Student: The binder covers a partly helical surface of a bacterial B12-binding domain-containing protein, where acidic side chains lie beside hydrophobic ones.

The target is: MREKKLKILLAKPGLDGHDVGVKVLGHALVDAGFEVVYTGLRKSIDDIVKMAEDHKVDLIGLSILSGTHLVICQQMNQAMKKANLTTPWIMGGNIPDDDVDAIVAAGATAAFPTGTTIEEVIDYCNELSQNS

The starting antibody Fv is: VH: QVQLVQSGAEVKKPGASVKVSCKASGYAFTILPLNWVRQATGQGLEWMGWIRPKSGKTGYAQKFQGRVTMTRNTSISTAYMELSSLRSEDTAVYYCARIIKGIDGGKQIYWGQGTTVTVSS VL: QSVLTQPPSVSAAPGQKVTISCSGSSSNIGSNDVSWYQQLPGTAPKLLIYDNNKRASGIPDRFSGSKSGTSATLGITGLQTGDEADYYCGTWLSGSSLYTVFGGGTKLTVL

Predicted structure:
């Protein structure tokens, strides 16, 4: 049975200045036994990918509240391919349910629509840890 | 461990309905879609549709539109597939299945054990 | 009737190589990623290949996949008697966990 703590990068790309929810999630993930690296606000996608590589994270979590999630998905997919980085990445925040399929089709491992609880995110991270 | 445990075998008459259950454990039931696939004896696999348990949103294969209903009860981590107006050609093993993605980017599928539905006159 | 066409059977001796083809159209293989499944007798199907050419977790490298245009190919080298099974191709939405269609299956006999 694996007991290794996953290292999770939490990021808010672009001009999104809404960080209270992502910080609350970060604390909850630490309390659940995960290692968390938070990028800070307003990082470019290239910066986020570079930080994920440099810290050798197991999962990249993008928090998007600005409504730019579909554009950010396309940019993230391109940057991950350019860096030849296969780390799973997920997206949450203000995500309409109708956009979940498009986000996953763009390369996200999962998308967490509006109304997803912190417990549900933790459950996902625990499943990911058990399957690695 | 991820497990998908399905309800037991069913024998039905033509024109009846069947409802197969699939109980999930060991994973985040609500987030990722669950698929339903069937296989008649000696035949190929046939995708029936999917459900996203969080929202209840579904997508059905065109062949089954109007006859299939996929639902779930998230409080007990259980999905359901109901097929109505049964015919003899609906005799098959019915599977629920879920794709699992690991931290290395690899994919695996977990399948339920299958539920045999026999439609006979 | 399967949307994706596979040969009904193939055979080869232990240690040899086989390929199994899967033919479709622009609306399925041409637009979506291909997956391959092994079904041993009396068991549920098992994922071998996803996203055209990537091996599922735990699948040995003697299994390989490729896609060209509207056709896909599963390759199996170093055949073993335990490889005797039915093999299916399928498509799913690119980058997604949603199935779309399956092939009719190919029975592999290891002589």
């Amino acid at each position: 049975m694996r007991e290794k703590k996953l290292k999770i990068l939490l990021a808010k790309p672009g001009l999104d200045g809404h960080d209270v929810g992502v910080k609350v999630l970060g604390h909850a993930l630490v309390d659940a036994g995960f290692e968390v690296v938070y990028t800070g606000l307003r990082k470019s996608i290239d910066d986020i990918v570079k930080m994920a590589e440099d810290h050798k994270v197991d999962l990249i979590g993008l928090s998007i509240l600005s409504g730019t999630h579909l554009v950010i998905c396309q940019q993230m997919n391109q940057a991950m391919k350019k860096a030849n980085l296969t780390t799973p990445w997920i997206m949450g925040g203000n995500i309409p349910d109708d956009d979940v399929d498009a986000i996953v089709a763009a390369g996200a491992t999962a998308a967490f629509p509006t109304g997803t609880t912190i417990e549900e995110v933790i459950d996902y991270c625990n499943e990911l840890s058990q399957n690695s | 461990q991820v497990q998908l445990v399905q309800s037991g075998a069913e024998v039905k008459k033509p024109g009846a309905s069947v409802k197969v259950s699939c109980k999930a454990s060991g994973y985040a039931f609500t987030i990722l879609p669950l698929n339903w696939v069937r296989q008649a004896t000696g035949q190929g696999l046939e995708w029936m549709g999917w459900i996203r348990p969080k929202s209840g949103k579904t997508g059905y294969a065109q062949k089954f539109q109007g006859r299939v209903t996929m639902t779930r009860n998230t409080s007990i981590s259980t999905a359901y597939m109901e097929l109505s107006s049964l015919r003899s050609e609906d005799t098959a093993v019915y599977y629920c299945a879920r794709i699992i993605k690991g931290i290395d980017g690899g994919k695996q599928i977990y399948w339920g054990q299958g539920t045999t539905v026999t439609v006979s006159s | 009737q399967s949307v994706l066409t596979q040969p009904p059977s193939v055979s080869a001796a232990p240690g040899q190589k086989v390929t199994i083809s899967c033919s479709g159209s622009s609306s399925n293989i041409g637009s979506n990623d291909v997956s391959w499944y092994q079904q041993l007798p009396g068991t549920a199907p098992k994922l071998l290949i996803y996203d055209n050419n990537k091996r599922a977790s735990g699948i040995p490298d003697r299994f390989s996949g490729s896609k060209s245009g509207t056709s896909a190919t599963l390759g199996i080298t170093g055949l073993q008697t335990g490889d005797e099974a039915d093999y299916y191709c399928g498509t799913w939405l690119s980058g997604s966990s949603l199935y779309t269609v399956f092939g009719g299956g190919t029975k592999l006999t290891v002589l």

Tutor: All structures and binding effects here are computed predictions, not measurements. HC and LC mark the binder's heavy and light chains, each numbered sequentially. The reference is the best design so far.

Student: Is HC Tyr27 to Phe, with HC Arg98 to Phe, expected to enhance or reduce affinity?

Tutor: It is expected to reduce it. In the reference, the tyrosine rests against target Glu127 and the arginine forms a salt bridge with it. The candidate has no reliable pose, but phenylalanine cannot supply that charge.

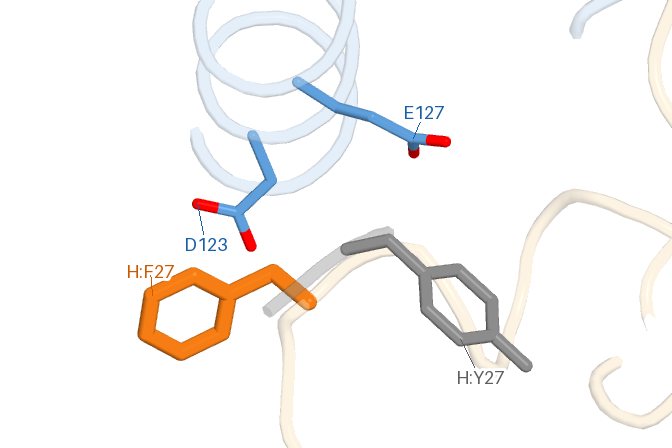
HC Tyr27 to Phe overlaid on the reference pose near target Asp123 and Glu127, with the old side chain gray, the new orange and target residues blue. The close-ups each come from a single predicted structure, whose polar contacts are dashed; the description keeps to bonds found in a majority of the models.

Student: Does HC Arg52 to Ser, with LC Gly95 to Ser, make the binder stick better?

Tutor: No, predicted binding worsens. HC Arg52 pairs with target Asp97 and Asp101, while the glycine only grazes target Ala105. The new contacts are uncertain, though serine lacks arginine's reach and charge.

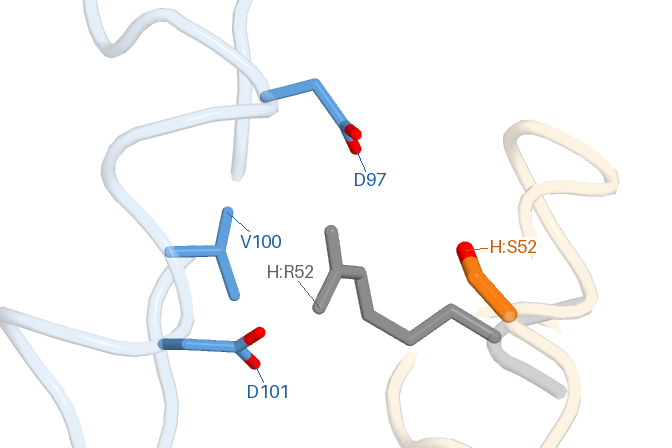
HC Arg52 to Ser overlaid on the reference pose, with target Asp97, Val100 and Asp101.

Student: I'm thinking about HC Lys54 to Asn with HC Ile103 to Phe. Worth it?

Tutor: Probably not; binding is predicted to fall. The lysine pairs with target Glu120 and hydrogen-bonds to the target Gly115 backbone; the isoleucine nestles against target Leu6 and Leu128. Lost charge or added bulk could matter, but the candidate cannot be placed confidently.

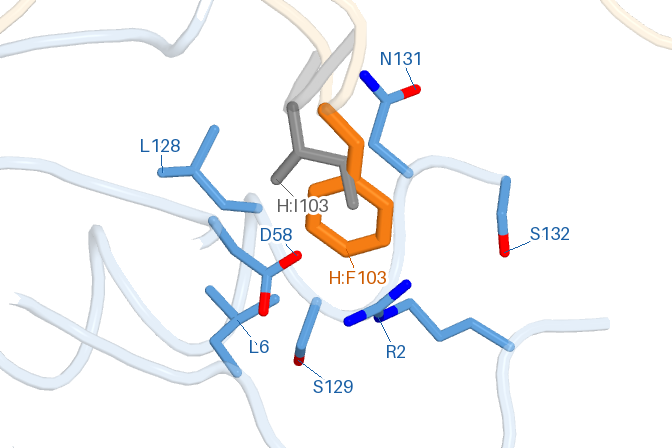
HC Ile103 to Phe near target Leu6, Leu128 and Ser132.

Student: Does HC Ile31 to Gly, with LC Leu93 to Asn, impair binding?

Tutor: Yes, modelled binding is impaired. No dependable pose emerges, but glycine presumably gives up the isoleucine's hydrophobic contact with target Phe112. The leucine has no steady contact to lose.

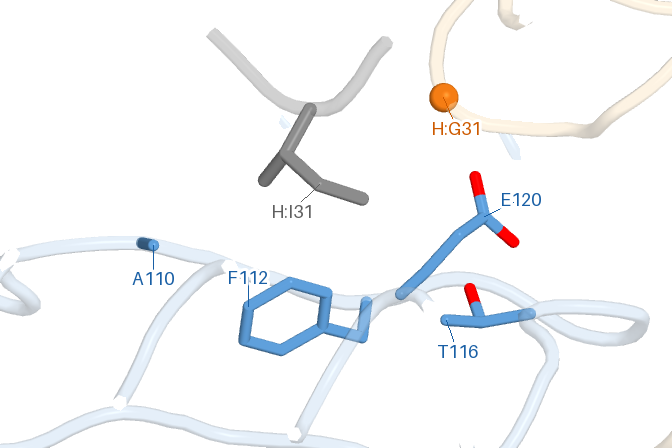
HC Ile31 to Gly near target Phe112 and Glu120.

Student: After HC Leu32 to Tyr and LC Ser97 to Gly, does binding go down?

Tutor: Yes, it is predicted to drop. The leucine only brushes target Thr109 and Ala110, and the serine target Val104. With the new pose unresolved, these contacts don't explain the result.

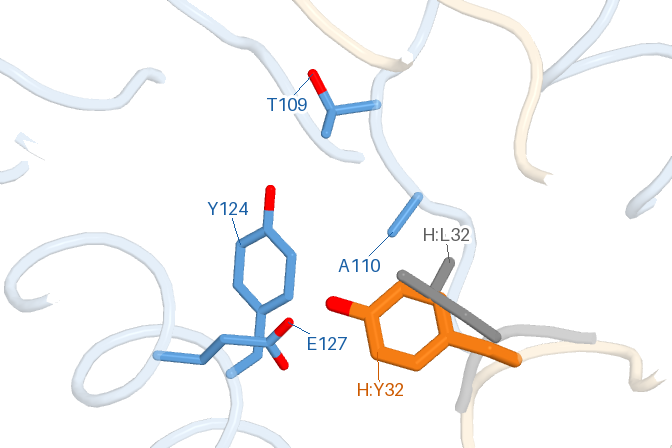
HC Leu32 to Tyr near target Thr109, Ala110 and Tyr124.

Student: Should HC Lys54 to Phe, with HC Ile103 to Ser, raise or lower affinity?

Tutor: It is expected to lower it. The pose is uncertain, but phenylalanine cannot form the salt bridge to target Glu120, and serine offers the target's leucines little hydrophobic surface.

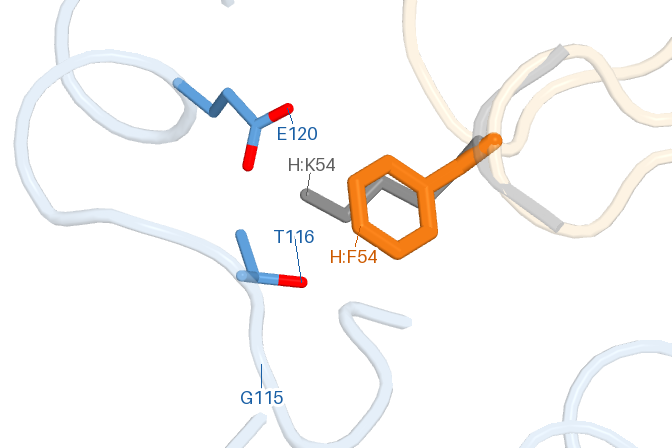
HC Lys54 to Phe overlaid on the reference pose, with target Gly115, Thr116 and Glu120.

Student: Would HC Ile31 to Tyr, with HC Ser55 to Lys, give a better grip?

Tutor: No, computed binding is worse. Larger side chains may disturb the isoleucine's fit against target Phe112 and the serine's hydrogen bond to target Asp97, though no trustworthy pose confirms this.

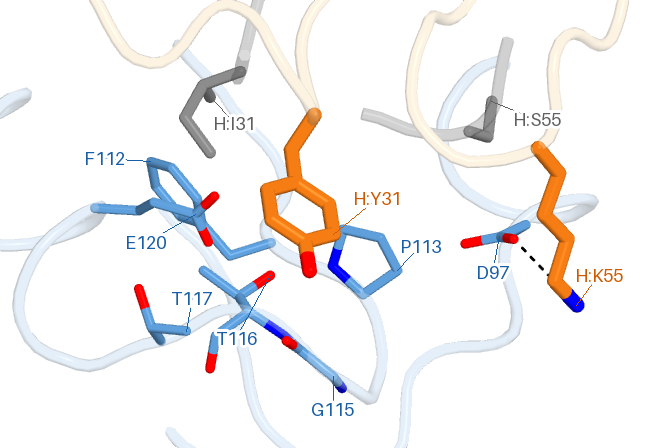
HC Ile31 to Tyr and HC Ser55 to Lys near target Asp97 and Phe112.

Student: Is HC Ile31 to Pro, with HC Asp104 to Gln, worthwhile?

Tutor: Probably not; weaker binding is predicted. The aspartate hardly reaches target Thr86, while proline might distort the loop meeting target Phe112. The candidate's placement is unclear.

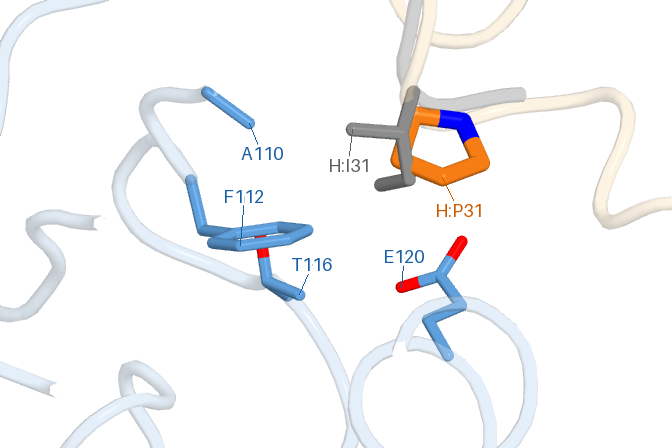
HC Ile31 to Pro near target Ala110 and Phe112.

Student: Does HC Lys54 to Ser, with HC Ile103 to Lys, harm binding?

Tutor: Yes, according to the prediction. The new contacts are unresolved, but these mutations remove the charge facing target Glu120 and may put one against the target's leucines.

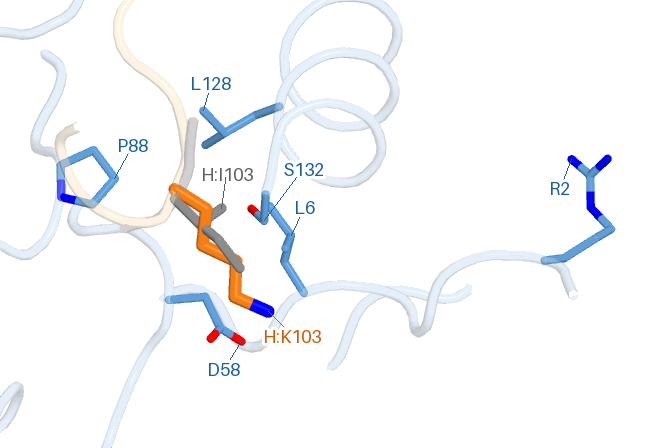
HC Ile103 to Lys near target Leu6, Asp58 and Leu128.

Student: After HC Ile100 to Ser and HC Lys101 to Val, does binding fall?

Tutor: No, it is predicted to rise instead. Serine hydrogen-bonds to target Asn131, where isoleucine only packs. Valine keeps the lysine's contact with target Thr109 and adds a backbone hydrogen bond to that same asparagine. Better polar pairing may explain the gain, and both mutations enter the reference.

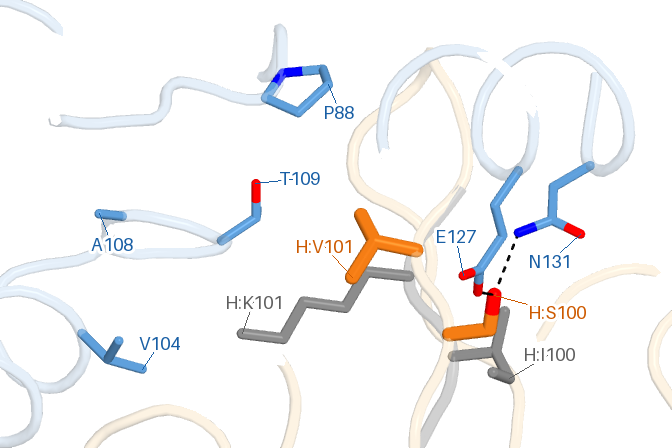
HC Ile100 to Ser and HC Lys101 to Val near target Thr109 and Asn131.

Student: Is HC Ser55 to Arg, with HC Lys57 to Arg, affinity-enhancing or affinity-reducing?

Tutor: It is expected to be reducing. HC position 55 trades its hydrogen bond to target Asp97 for simple packing, and the salt bridge from HC position 57 moves from target Asp101 to Asp97. Geometry seems to matter more here than extra positive charge.

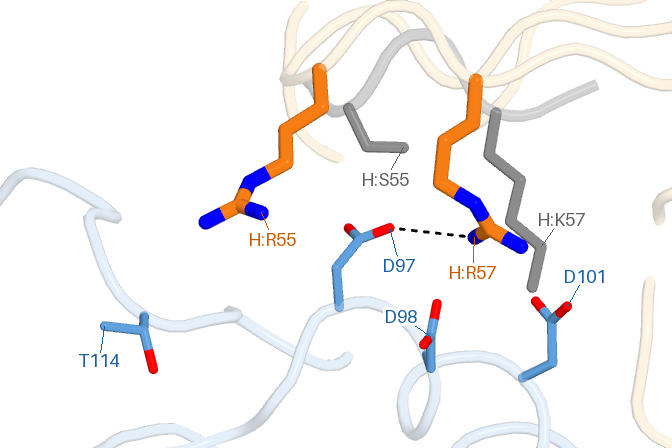
HC Ser55 to Arg and HC Lys57 to Arg near target Asp97, Asp98 and Asp101.

Student: Does HC Tyr27 to Lys, with HC Ile103 to Glu, make it stick better?

Tutor: No, predicted binding is far worse. In the reference, the tyrosine meets target Glu127, and the isoleucine touches target Leu6, Asp58, Leu128 and Ser132. Glutamate plausibly suits neither the leucines nor the aspartate, but there is no reliable pose to check.

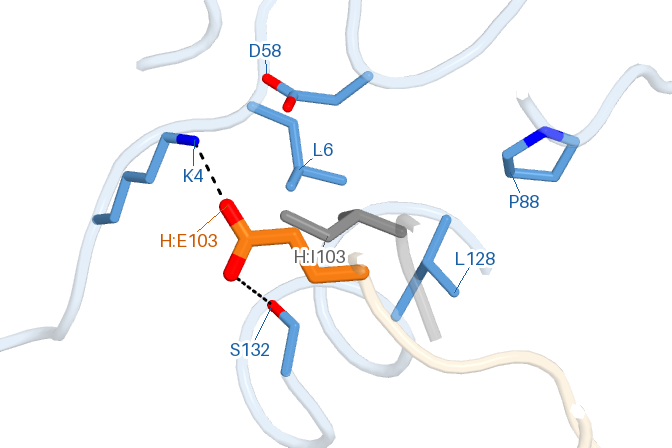
HC Ile103 to Glu near target Leu6, Asp58 and Leu128.

Student: How about HC Tyr27 to Arg with HC Asp104 to Gly? Worth it?

Tutor: Probably, yes. A large gain is predicted, and this candidate becomes the reference. Arginine lies against target Asp123 rather than Glu127, and glycine turns a glancing contact with target Thr86 into a backbone hydrogen bond, although HC Ile103 leaves target Asp58 and Leu128. Positive charge near an acidic helix and a more flexible loop may both help.

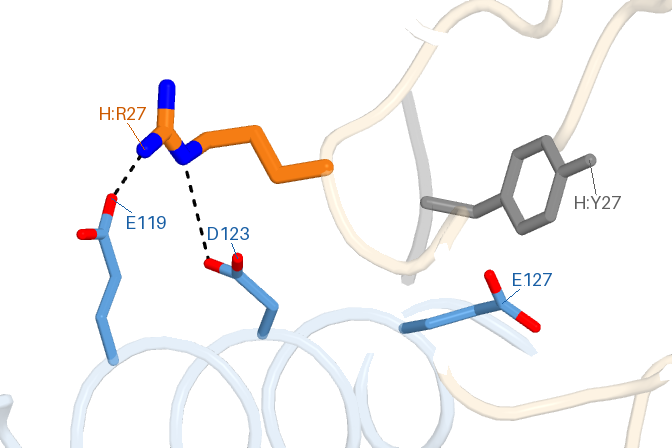
HC Tyr27 to Arg near target Glu119, Asp123 and Glu127.

Student: Does HC Arg52 to Tyr, with HC Val101 to Ser, impair binding?

Tutor: Yes, severely, in the prediction. Tyrosine keeps contact with target Val100 and reaches target Pro113 and the Ala111 backbone, but forfeits the salt bridges to target Asp97 and Asp101. Serine loses target Pro88, and HC Lys54 loses its bond to target Gly115. New contacts nearby apparently cannot compensate.

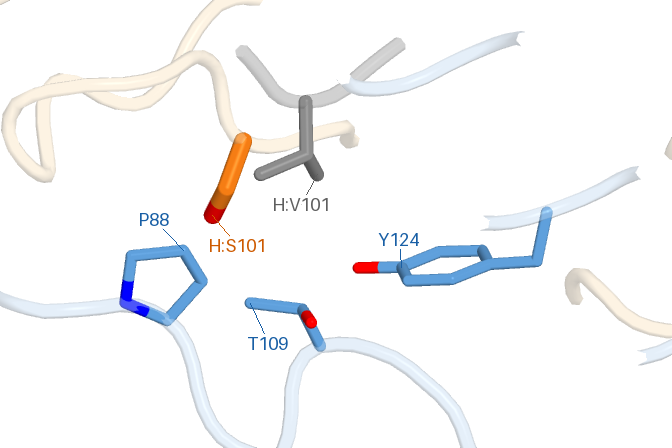
HC Val101 to Ser near target Pro88, Thr109 and Tyr124.

Student: After HC Gly104 to Ile and LC Ser94 to Tyr, does binding go down?

Tutor: Yes, computed binding drops sharply. Isoleucine loses the backbone bond to target Thr86, and HC Val101 shifts from target Thr109 to Tyr124, Glu127 and Leu128, suggesting a rearranged loop. The serine skims target Val104 and Ala105; the tyrosine finds no lasting contact.

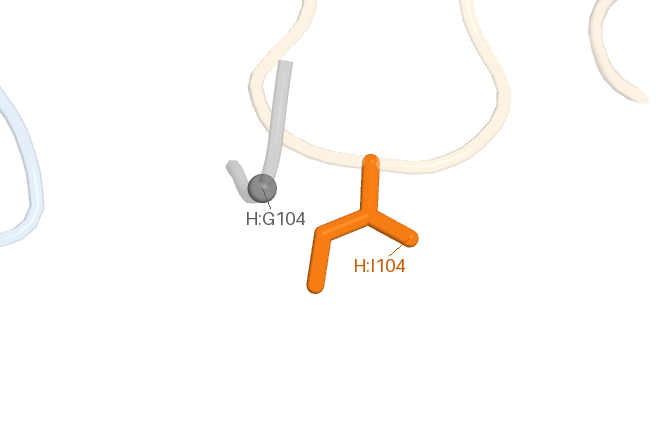
HC Gly104 to Ile, with no target residue close enough to draw.

Student: Which candidate ranks best overall?

Tutor: The one carrying HC Tyr27 to Arg, HC Ile100 to Ser, HC Lys101 to Val and HC Asp104 to Gly. Its predicted binding is far better than the starting design's, with moderate confidence in the interface.

Its sequence is: VH: QVQLVQSGAEVKKPGASVKVSCKASGRAFTILPLNWVRQATGQGLEWMGWIRPKSGKTGYAQKFQGRVTMTRNTSISTAYMELSSLRSEDTAVYYCARISVGIGGGKQIYWGQGTTVTVSS VL: QSVLTQPPSVSAAPGQKVTISCSGSSSNIGSNDVSWYQQLPGTAPKLLIYDNNKRASGIPDRFSGSKSGTSATLGITGLQTGDEADYYCGTWLSGSSLYTVFGGGTKLTVL

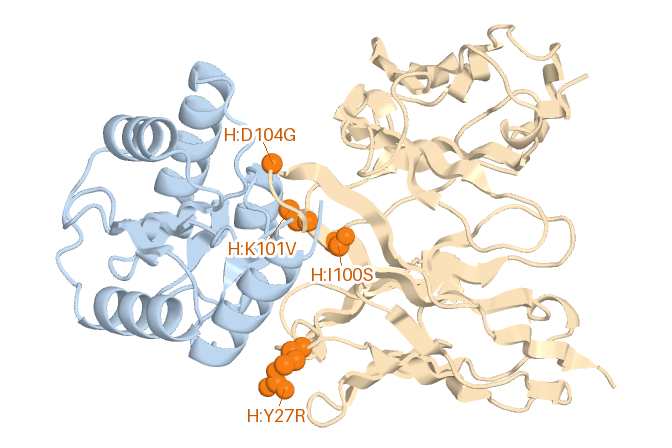
The final complex, with the target pale blue, the binder pale orange and side chains that differ from the start as orange spheres.

Student: What does this target want from a binder?

Tutor: The predictions favor well-placed positive side chains facing its acids: HC Arg52 at target Asp97 and Asp101, HC Lys57 at target Asp98, HC Lys54 at target Glu120, HC Arg27 at target Asp123 and HC Arg98 at target Glu127. They favor branched hydrophobic residues too: HC Ile31 on target Phe112, HC Val101 on target Pro88 and Thr109, and HC Ile103 on target Leu6. Small residues suit the positions held by HC Ser55, HC Ser100 and HC Gly104.

They disfavor removing the salt bridges, replacing those isoleucines, or adding bulk at HC positions 55 and 104. Because the mutations come in pairs, each single-position preference remains an inference.